The target is a cellulose binding domain-containing protein from uncultured Acetatifactor sp.

Target sequence: MVTAKVVTSWESGGATYFQYDLTLSNETDTRQDGWTIRLTFSSDITLQNGWNGNYEVNGNVLTISSMDYNAKIEKGGSVDDVGFVIQTDADCTLGN

Starting antibody Fv, with each chain numbered sequentially: VH: EVKLLESGPGLVQPSQTLSLTCTVSGFPSEFLVISWVRQPPGKGLEWIAAIFFMDHAKYNSALKSRLSINRDTSKSQVFLKMNSLQTEDTAIYFCTRLTIFRGFGYWGPGTMVTVSS VL: DIQMTQSPPSLSASLGDKVTITCQASQDIDKFLAWYQQKPGKAPRQLIRYASTLSLGTPSRFSGSGSGRDFSFSISNVASEDIASYYCLQYDDDPTFGAGTKLEIK

Modelled complex:
Amino acid sequence: MVTAKVVTSWESGGATYFQYDLTLSNETDTRQDGWTIRLTFSSDITLQNGWNGNYEVNGNVLTISSMDYNAKIEKGGSVDDVGFVIQTDADCTLGN
Amino acid sequence: EVKLLESGPGLVQPSQTLSLTCTVSGFPSEFLVISWVRQPPGKGLEWIAAIFFMDHAKYNSALKSRLSINRDTSKSQVFLKMNSLQTEDTAIYFCTRLTIFRGFGYWGPGTMVTVSS
Amino acid sequence: DIQMTQSPPSLSASLGDKVTITCQASQDIDKFLAWYQQKPGKAPRQLIRYASTLSLGTPSRFSGSGSGRDFSFSISNVASEDIASYYCLQYDDDPTFGAGTKLEIK
């Protein structure tokens, strides 16, 4: 299960920025080995930076995949230090 | 593993400027949200400042006119300055890391600052 | 600023008791609340994060519950090593701590 939360937002140089943190929990009864997340926003985004993941942007879709060091998630475990900063329109929101 | 270590002057006089350093290891400091929390002797914990990505900063509203927080990523250090010190600023100052799903999970051991004439 | 009202300010318990500490937020903070234990001369130690998730190494006799504005922290089977001050922290917005609860064993 993936949960995302805005950590903070700000304006700079006429652009809007959002910093997000993510948590990924393994709610299955088996160890997970490798993960991919797709986040769909209400408008196109530009990635400023991201950490603890491999990031790809296609328009309004941000795809995040595991690094070697955080690919394995034990039963009942979580990865909760994945995060990124995006540049957006001021009213851009994360969808379902 | 993220490790945090504070350093500071120990004893300072009223009206002087406090300069504190948090040295970060175990992860690139530019991606960490680093906060300062203080605790006067015998009293509770008070958050005072945080630095985010792209050096975006936030401050405790009661103190913000006297505070600045900066970072030098090449040295993996975060700096806090507090102007116009008063005896009420006597406290242990902690450097801590914030993540939204853990809160303050990583703490330095703290550094004591005494403001006295 | 979000204000945290923590109760009680102090507590005296016998070994083996169950004790409960509460925190009330001035606005909805979802589950972005943590509980800390602090012994004299030490940095705070996080016991619970995200309202109810035990932090690594936290004994199961510690628990947390709540969401929104009202939160509880409990210690079952209080032991002598639990003598400490306890603080809640909201981190939904600019972080704020509760005023603390000092636990003593009688």

Every structure and binding effect described here is a computational prediction, not a measurement.

Step 1. Heavy-chain V33A with R102T: probable impairment of binding. In CDR-H3, R102 forms a salt bridge with target D80, which the short, neutral threonine only grazes. Alanine at 33 gives up a faint contact with target Q19. Nearby, heavy-chain F53 loses its backbone hydrogen bond to target Q19, while heavy-chain H56 gains a hydrogen bond to target T8. The lost charge pair is a plausible cause, though the edits are not separated. The starting design remains the parent, the design on which the next edits are made.

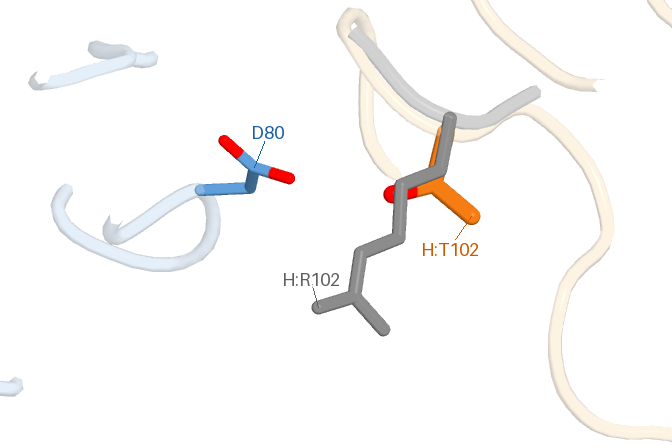
Heavy-chain R102T beside target D80, with the old side chain in gray, the new one in orange and the target in blue. Each close-up shows one of several predicted models, with close polar atoms joined by dashes; some don't hold up in repeat predictions, and the text doesn't count them.

Step 2. The modeled complex suggests that heavy-chain F31W with F101L greatly loosens binding. In the parent, F31 in CDR-H1 rests against target N49 and W51, and F101 in CDR-H3 lies across target T3, A4, K5, D21, L22 and T23. The variant cannot be placed reliably on the target, so its contacts are unknown. Leucine may cover that broad patch less well than a flat ring. Neither edit is kept.

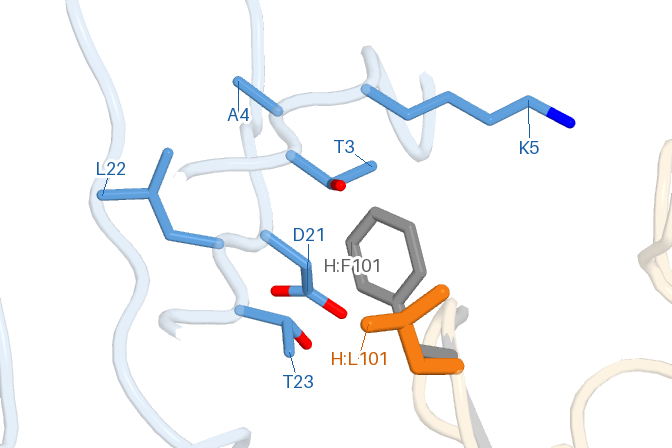
Heavy-chain F101L with target T3, A4, K5, D21, L22 and T23.

Step 3. Heavy-chain F52T with F101T. Predicted verdict: a large loss. F52 in CDR-H2 normally covers target V7 and T8, so this pair replaces two contacting rings with small polar side chains. Again no dependable binding arrangement emerges. Too little nonpolar surface may be left to seat the antibody, and the parent stands.

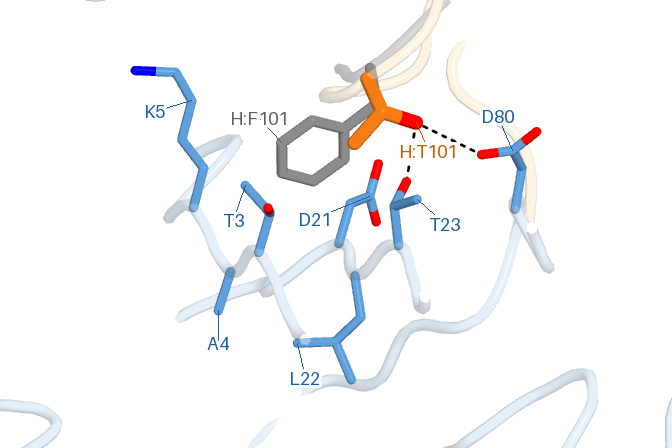
Heavy-chain F101T with target T3 to K5, D21 to T23, and D80.

Step 4. Per the model, heavy-chain M54F with F101Q probably impairs recognition severely. The flexible M54 in CDR-H2 lies against target W10 and Y17, and the variant's position on the target is too uncertain to show what a rigid ring does there. Steps 2 to 4 all remove the F101 ring, which points to it as the common cause without clearing the accompanying edits. Both edits are dropped.

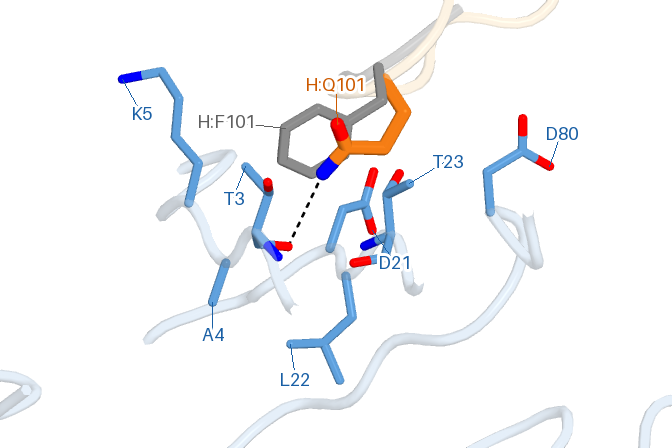
Heavy-chain F101Q with target T3 to K5, D21 to T23, and D80.

Step 5. Heavy-chain I100L seems, in the prediction, to hurt binding badly. Like isoleucine, leucine touches target K5, V7 and D21 and keeps a backbone hydrogen bond to D21. The difference appears next door, where heavy-chain F101 loses target A4 and K5. Leucine branches farther from the backbone, and that shape may nudge the neighboring ring out of place. Even a conservative edit can disturb a loop, and this one is discarded.

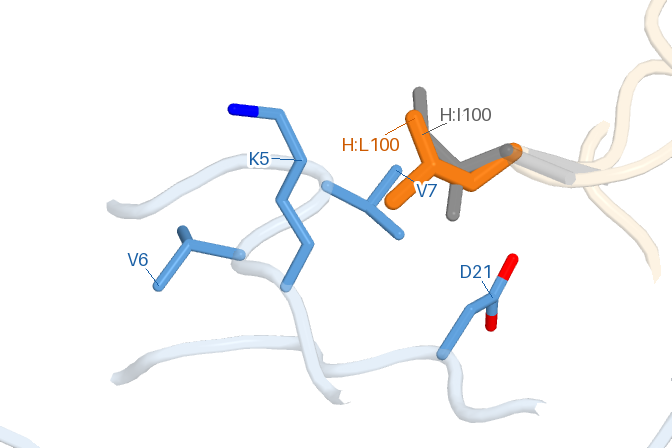
Heavy-chain I100L with target K5, V6, V7 and D21.

Step 6. Heavy-chain F31L with I100L: probable major impairment. L31 still reaches target W51 but no longer N49, and heavy-chain F53 loses its backbone bond to target Q19. L100 retains its own contacts while F101 again slips off target A4 and K5. Because I100L is so costly alone, this says little about leucine at 31. The parent is unchanged.

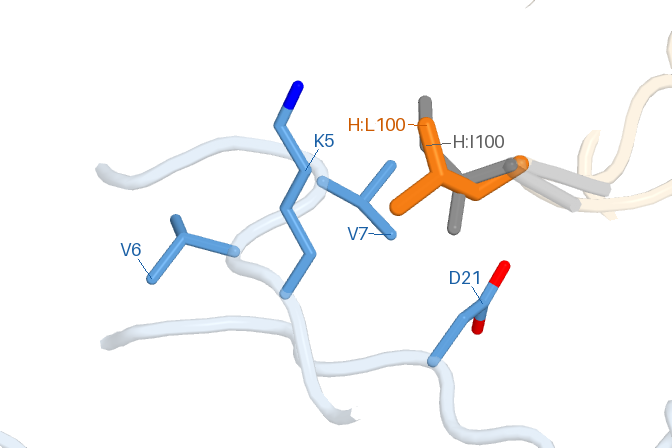
Heavy-chain I100L, from the pair with F31L, beside target K5, V6, V7 and D21.

Step 7. The modeled complex suggests that light-chain R49T weakens binding sharply. R49 is a framework residue, yet it forms a salt bridge with target D80. Threonine has neither the reach nor the charge and makes no lasting contact. This single edit suggests that D80 needs its light-chain partner even with heavy-chain R102 available. R49 stays.

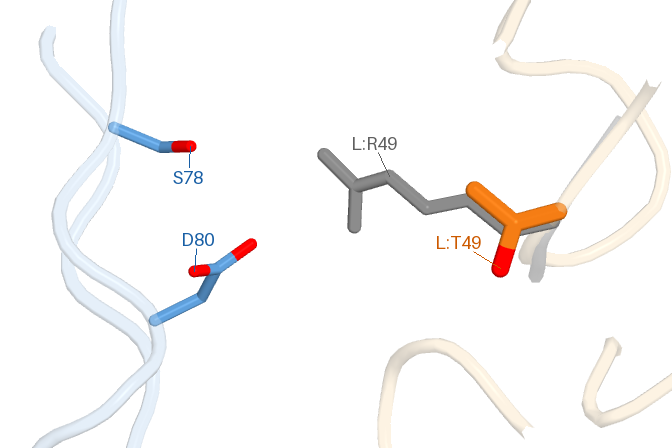
Light-chain R49T with target S78 and D80.

Step 8. Heavy-chain R97F. Predicted verdict: a loss. R97, at the base of CDR-H3, only brushes target D81, and phenylalanine has no consistent contact. As in step 1, heavy-chain H56 gains a bond to target T8 while F53 loses its bond to target Q19. The arginine may supply useful charge near the acidic target loop or support the shape of CDR-H3, and it is retained.

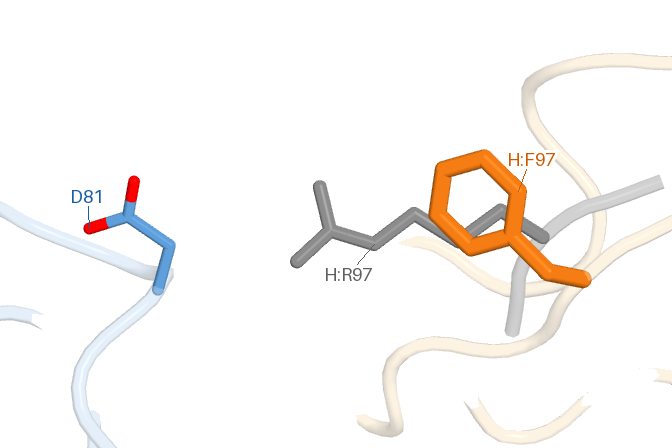
Heavy-chain R97F with target D81.

Step 9. Per the model, heavy-chain F53L with I100L probably impairs recognition. F53 in CDR-H2 contacts target N49, W51 and V85. Leucine keeps W51, V85 and the backbone bond to Q19, and it leans on Q19 instead of N49. With L100 present, heavy-chain F101 loses target A4 but this time holds K5. The setback is milder than for I100L alone, so leucine at 53 may be tolerable, but the pair is not kept.

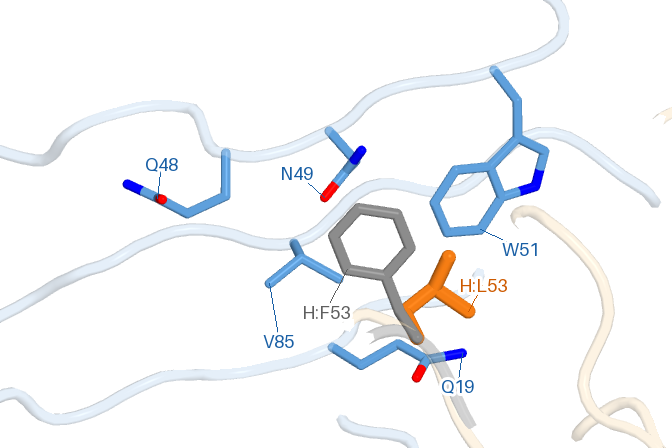
Heavy-chain F53L with target Q19, Q48, N49, W51 and V85.

Step 10. Heavy-chain F101Y looks very damaging to predicted binding. Tyrosine keeps target T3 and T23 but loses A4, K5, D21 and L22. The added hydroxyl probably cannot be accommodated where phenylalanine sits, displacing the ring. With the leucine, threonine and glutamine variants, this suggests a site that needs a flat, nonpolar side chain of just the right size. F101 stays.

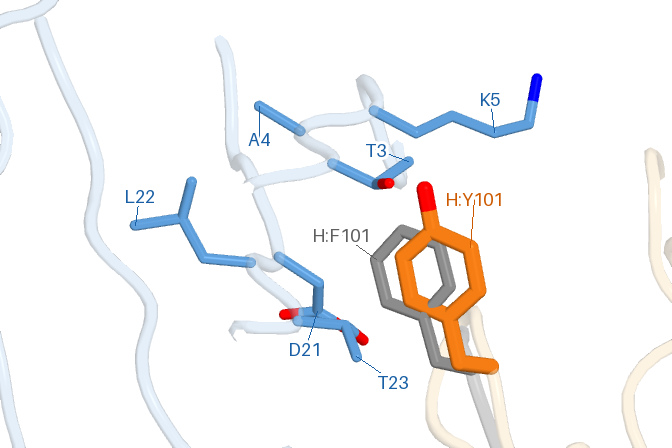
Heavy-chain F101Y with target T3, A4, K5, D21, L22 and T23.

Step 11. Heavy-chain H56T: probable severe impairment. The histidine ring in CDR-H2 sits against target W10, whereas threonine finds no stable partner. Heavy-chain F53 shifts onto W10, losing target N49 and its bond to Q19, and heavy-chain M54 leaves target Y17. Light-chain R49 adds a hydrogen bond to target S78 and closer contact with D80, evidently without compensating. H56 appears to hold its loop in position and is retained.

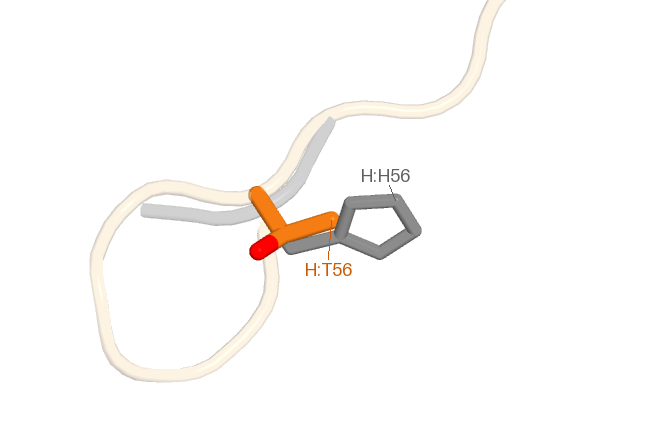
Heavy-chain H56T, with the old binder laid onto the new pose and no target residue close enough to draw.

Step 12. The modeled complex suggests that heavy-chain F31W with F53W loosens binding. W31 keeps target N49 and W51. W53 holds N49 and V85 and reaches W10 and Q48, but gives up W51 and the backbone bond to Q19. Heavy-chain H56 gains the bond to target T8, while R102 loses its salt bridge with target D80. Two larger rings may shift the whole antibody, and neither is carried forward.

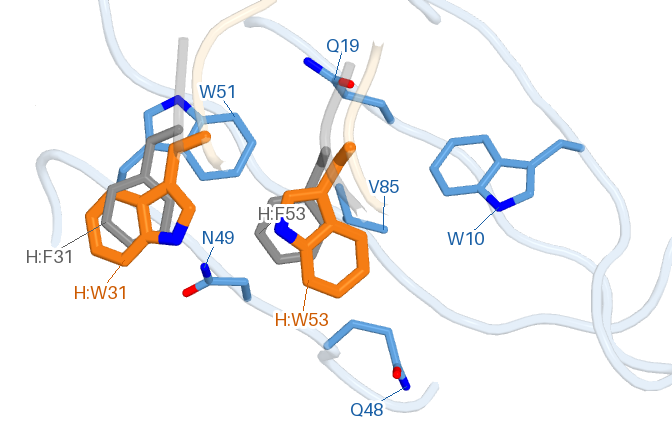
Heavy-chain F53W and F31W with target W10, Q19, Q48, N49, W51 and V85.

Step 13. Heavy-chain F27Y with light-chain D92N. Predicted verdict: about neutral. At 27 in CDR-H1, ring contact with target N52 becomes a hydrogen bond. At 92 in CDR-L3, a salt bridge with target K5 also becomes a hydrogen bond. Either both exchanges are tolerated or their effects cancel. With no clear advantage, the parent stays.

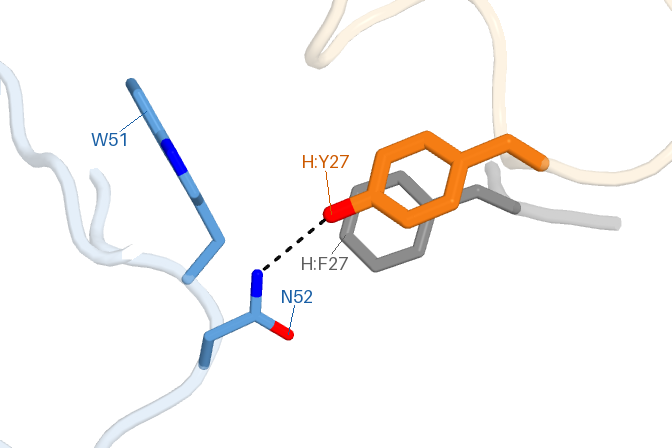
Heavy-chain F27Y with target W51 and N52.

Step 14. Per the model, heavy-chain F31N with L98F probably enhances recognition. N31 trades ring contact with target N49 and W51 for a hydrogen bond to N49, a natural pairing of two amides. In CDR-H3, F98 just reaches target V7, where leucine had no regular contact. Heavy-chain H56 gains the T8 bond and F53 loses the Q19 bond, but that exchange also accompanies the losses in steps 1 and 8, so it is unlikely to explain the gain alone. Neither edit is isolated, and both enter the new parent.

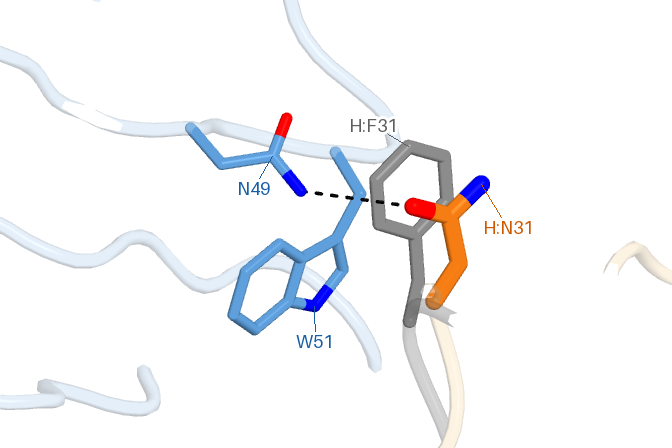
Heavy-chain F31N with target N49 and W51.

Step 15. Heavy-chain F52V with F53Y appears to cut predicted binding steeply. The smaller V52 keeps target T8 but loses V7, and Y53 keeps target W51 and V85 but loses Q19. Heavy-chain H56 also loses both its hydrogen bond and its other contact with T8. CDR-H2 seems to fit less closely across these target strands, though either edit could be responsible. The step 14 design remains the parent.

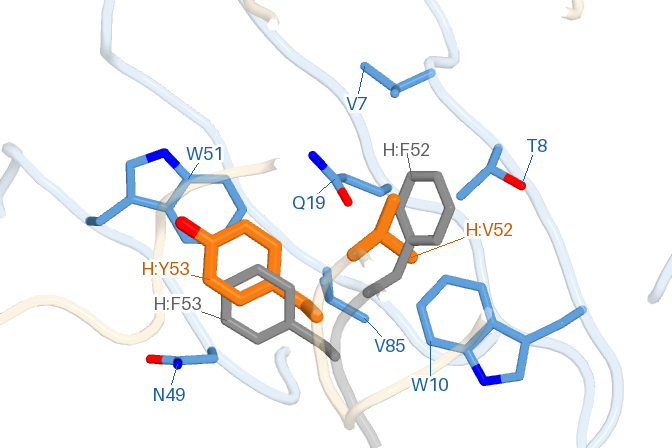
Heavy-chain F53Y and F52V with target V7, T8, W10, Q19, N49, W51 and V85.

Step 16. Heavy-chain L32G with light-chain L33F: probable improvement. Neither leucine has a persistent target contact. G32 comes lightly against target Q19 and W51, while light-chain F33 stays out of the interface. These contacts do not really explain the gain. Glycine may let CDR-H1 settle closer, or phenylalanine may support CDR-L1 from within. Both edits join the parent.

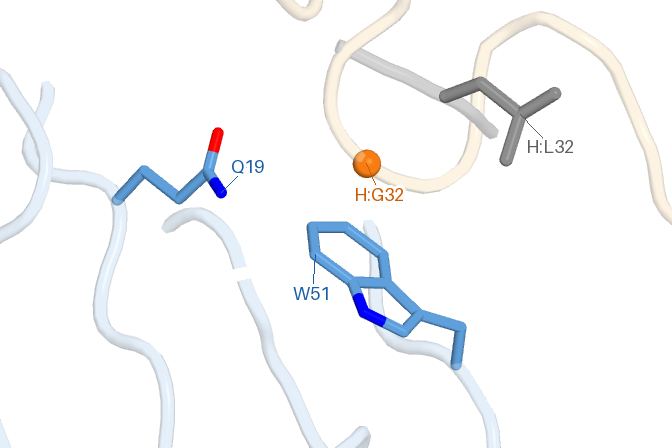
Heavy-chain L32G with target Q19 and W51.

Step 17. The modeled complex suggests that heavy-chain I100G tightens binding. Glycine gives up side-chain contact with target K5, V7 and D21 but preserves the backbone hydrogen bond to D21. Heavy-chain R102 recovers a salt bridge with target D80, and light-chain D92 adds a backbone hydrogen bond to target K5. Read alongside I100L, this suggests that the backbone does the useful work at 100, while a side chain can hinder its neighbors. The edit is kept.

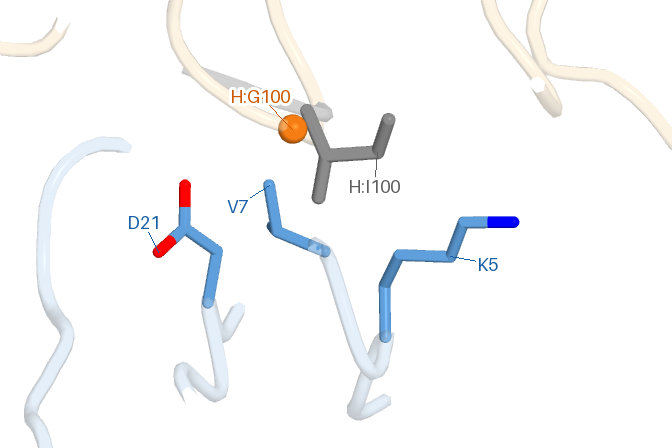
Heavy-chain I100G with target K5, V7 and D21.

The best design overall carries heavy-chain F31N, L32G, L98F and I100G with light-chain L33F. It is predicted to bind far better than the start, and its interface is modeled with confidence.

Final sequence: VH: EVKLLESGPGLVQPSQTLSLTCTVSGFPSENGVISWVRQPPGKGLEWIAAIFFMDHAKYNSALKSRLSINRDTSKSQVFLKMNSLQTEDTAIYFCTRFTGFRGFGYWGPGTMVTVSS VL: DIQMTQSPPSLSASLGDKVTITCQASQDIDKFFAWYQQKPGKAPRQLIRYASTLSLGTPSRFSGSGSGRDFSFSISNVASEDIASYYCLQYDDDPTFGAGTKLEIK

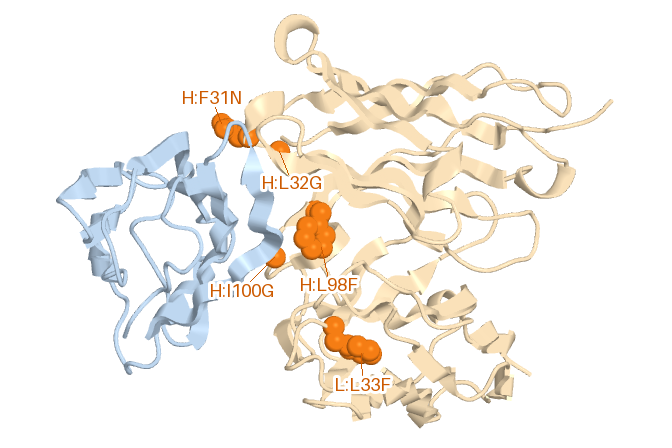
The whole final complex, with the target in pale blue, the binder in pale orange and the side chains that differ from the start as orange spheres.

For this target, the predictions favor phenylalanine at heavy-chain 101, spread over the target strands at T3 to K5 and D21 to T23, beside a glycine at 100 whose backbone bonds to target D21. They favor arginines at the acidic target loop: light-chain R49 pairs with D80, and heavy-chain R102 with D80 and D81. Heavy-chain R97 is also worth keeping. Target K5 is met by the ring of light-chain F32 and by light-chain D92, where asparagine may also serve.

In heavy-chain CDR-H2, the favored surface is mostly aromatic or nonpolar: F52 on target V7 and T8, F53 on Q19, W51 and V85, M54 on W10 and Y17, and H56 on T8 and W10. In CDR-H1, the favored design has a polar N31 facing target N49 and a glycine at 32, although each was tested only with a partner edit.

The predictions argue against replacing heavy-chain F101, even with tyrosine, and against leucine at 100. They also disfavor shortening heavy-chain H56 or light-chain R49 to threonine, and enlarging heavy-chain 31 and 53 together to tryptophan.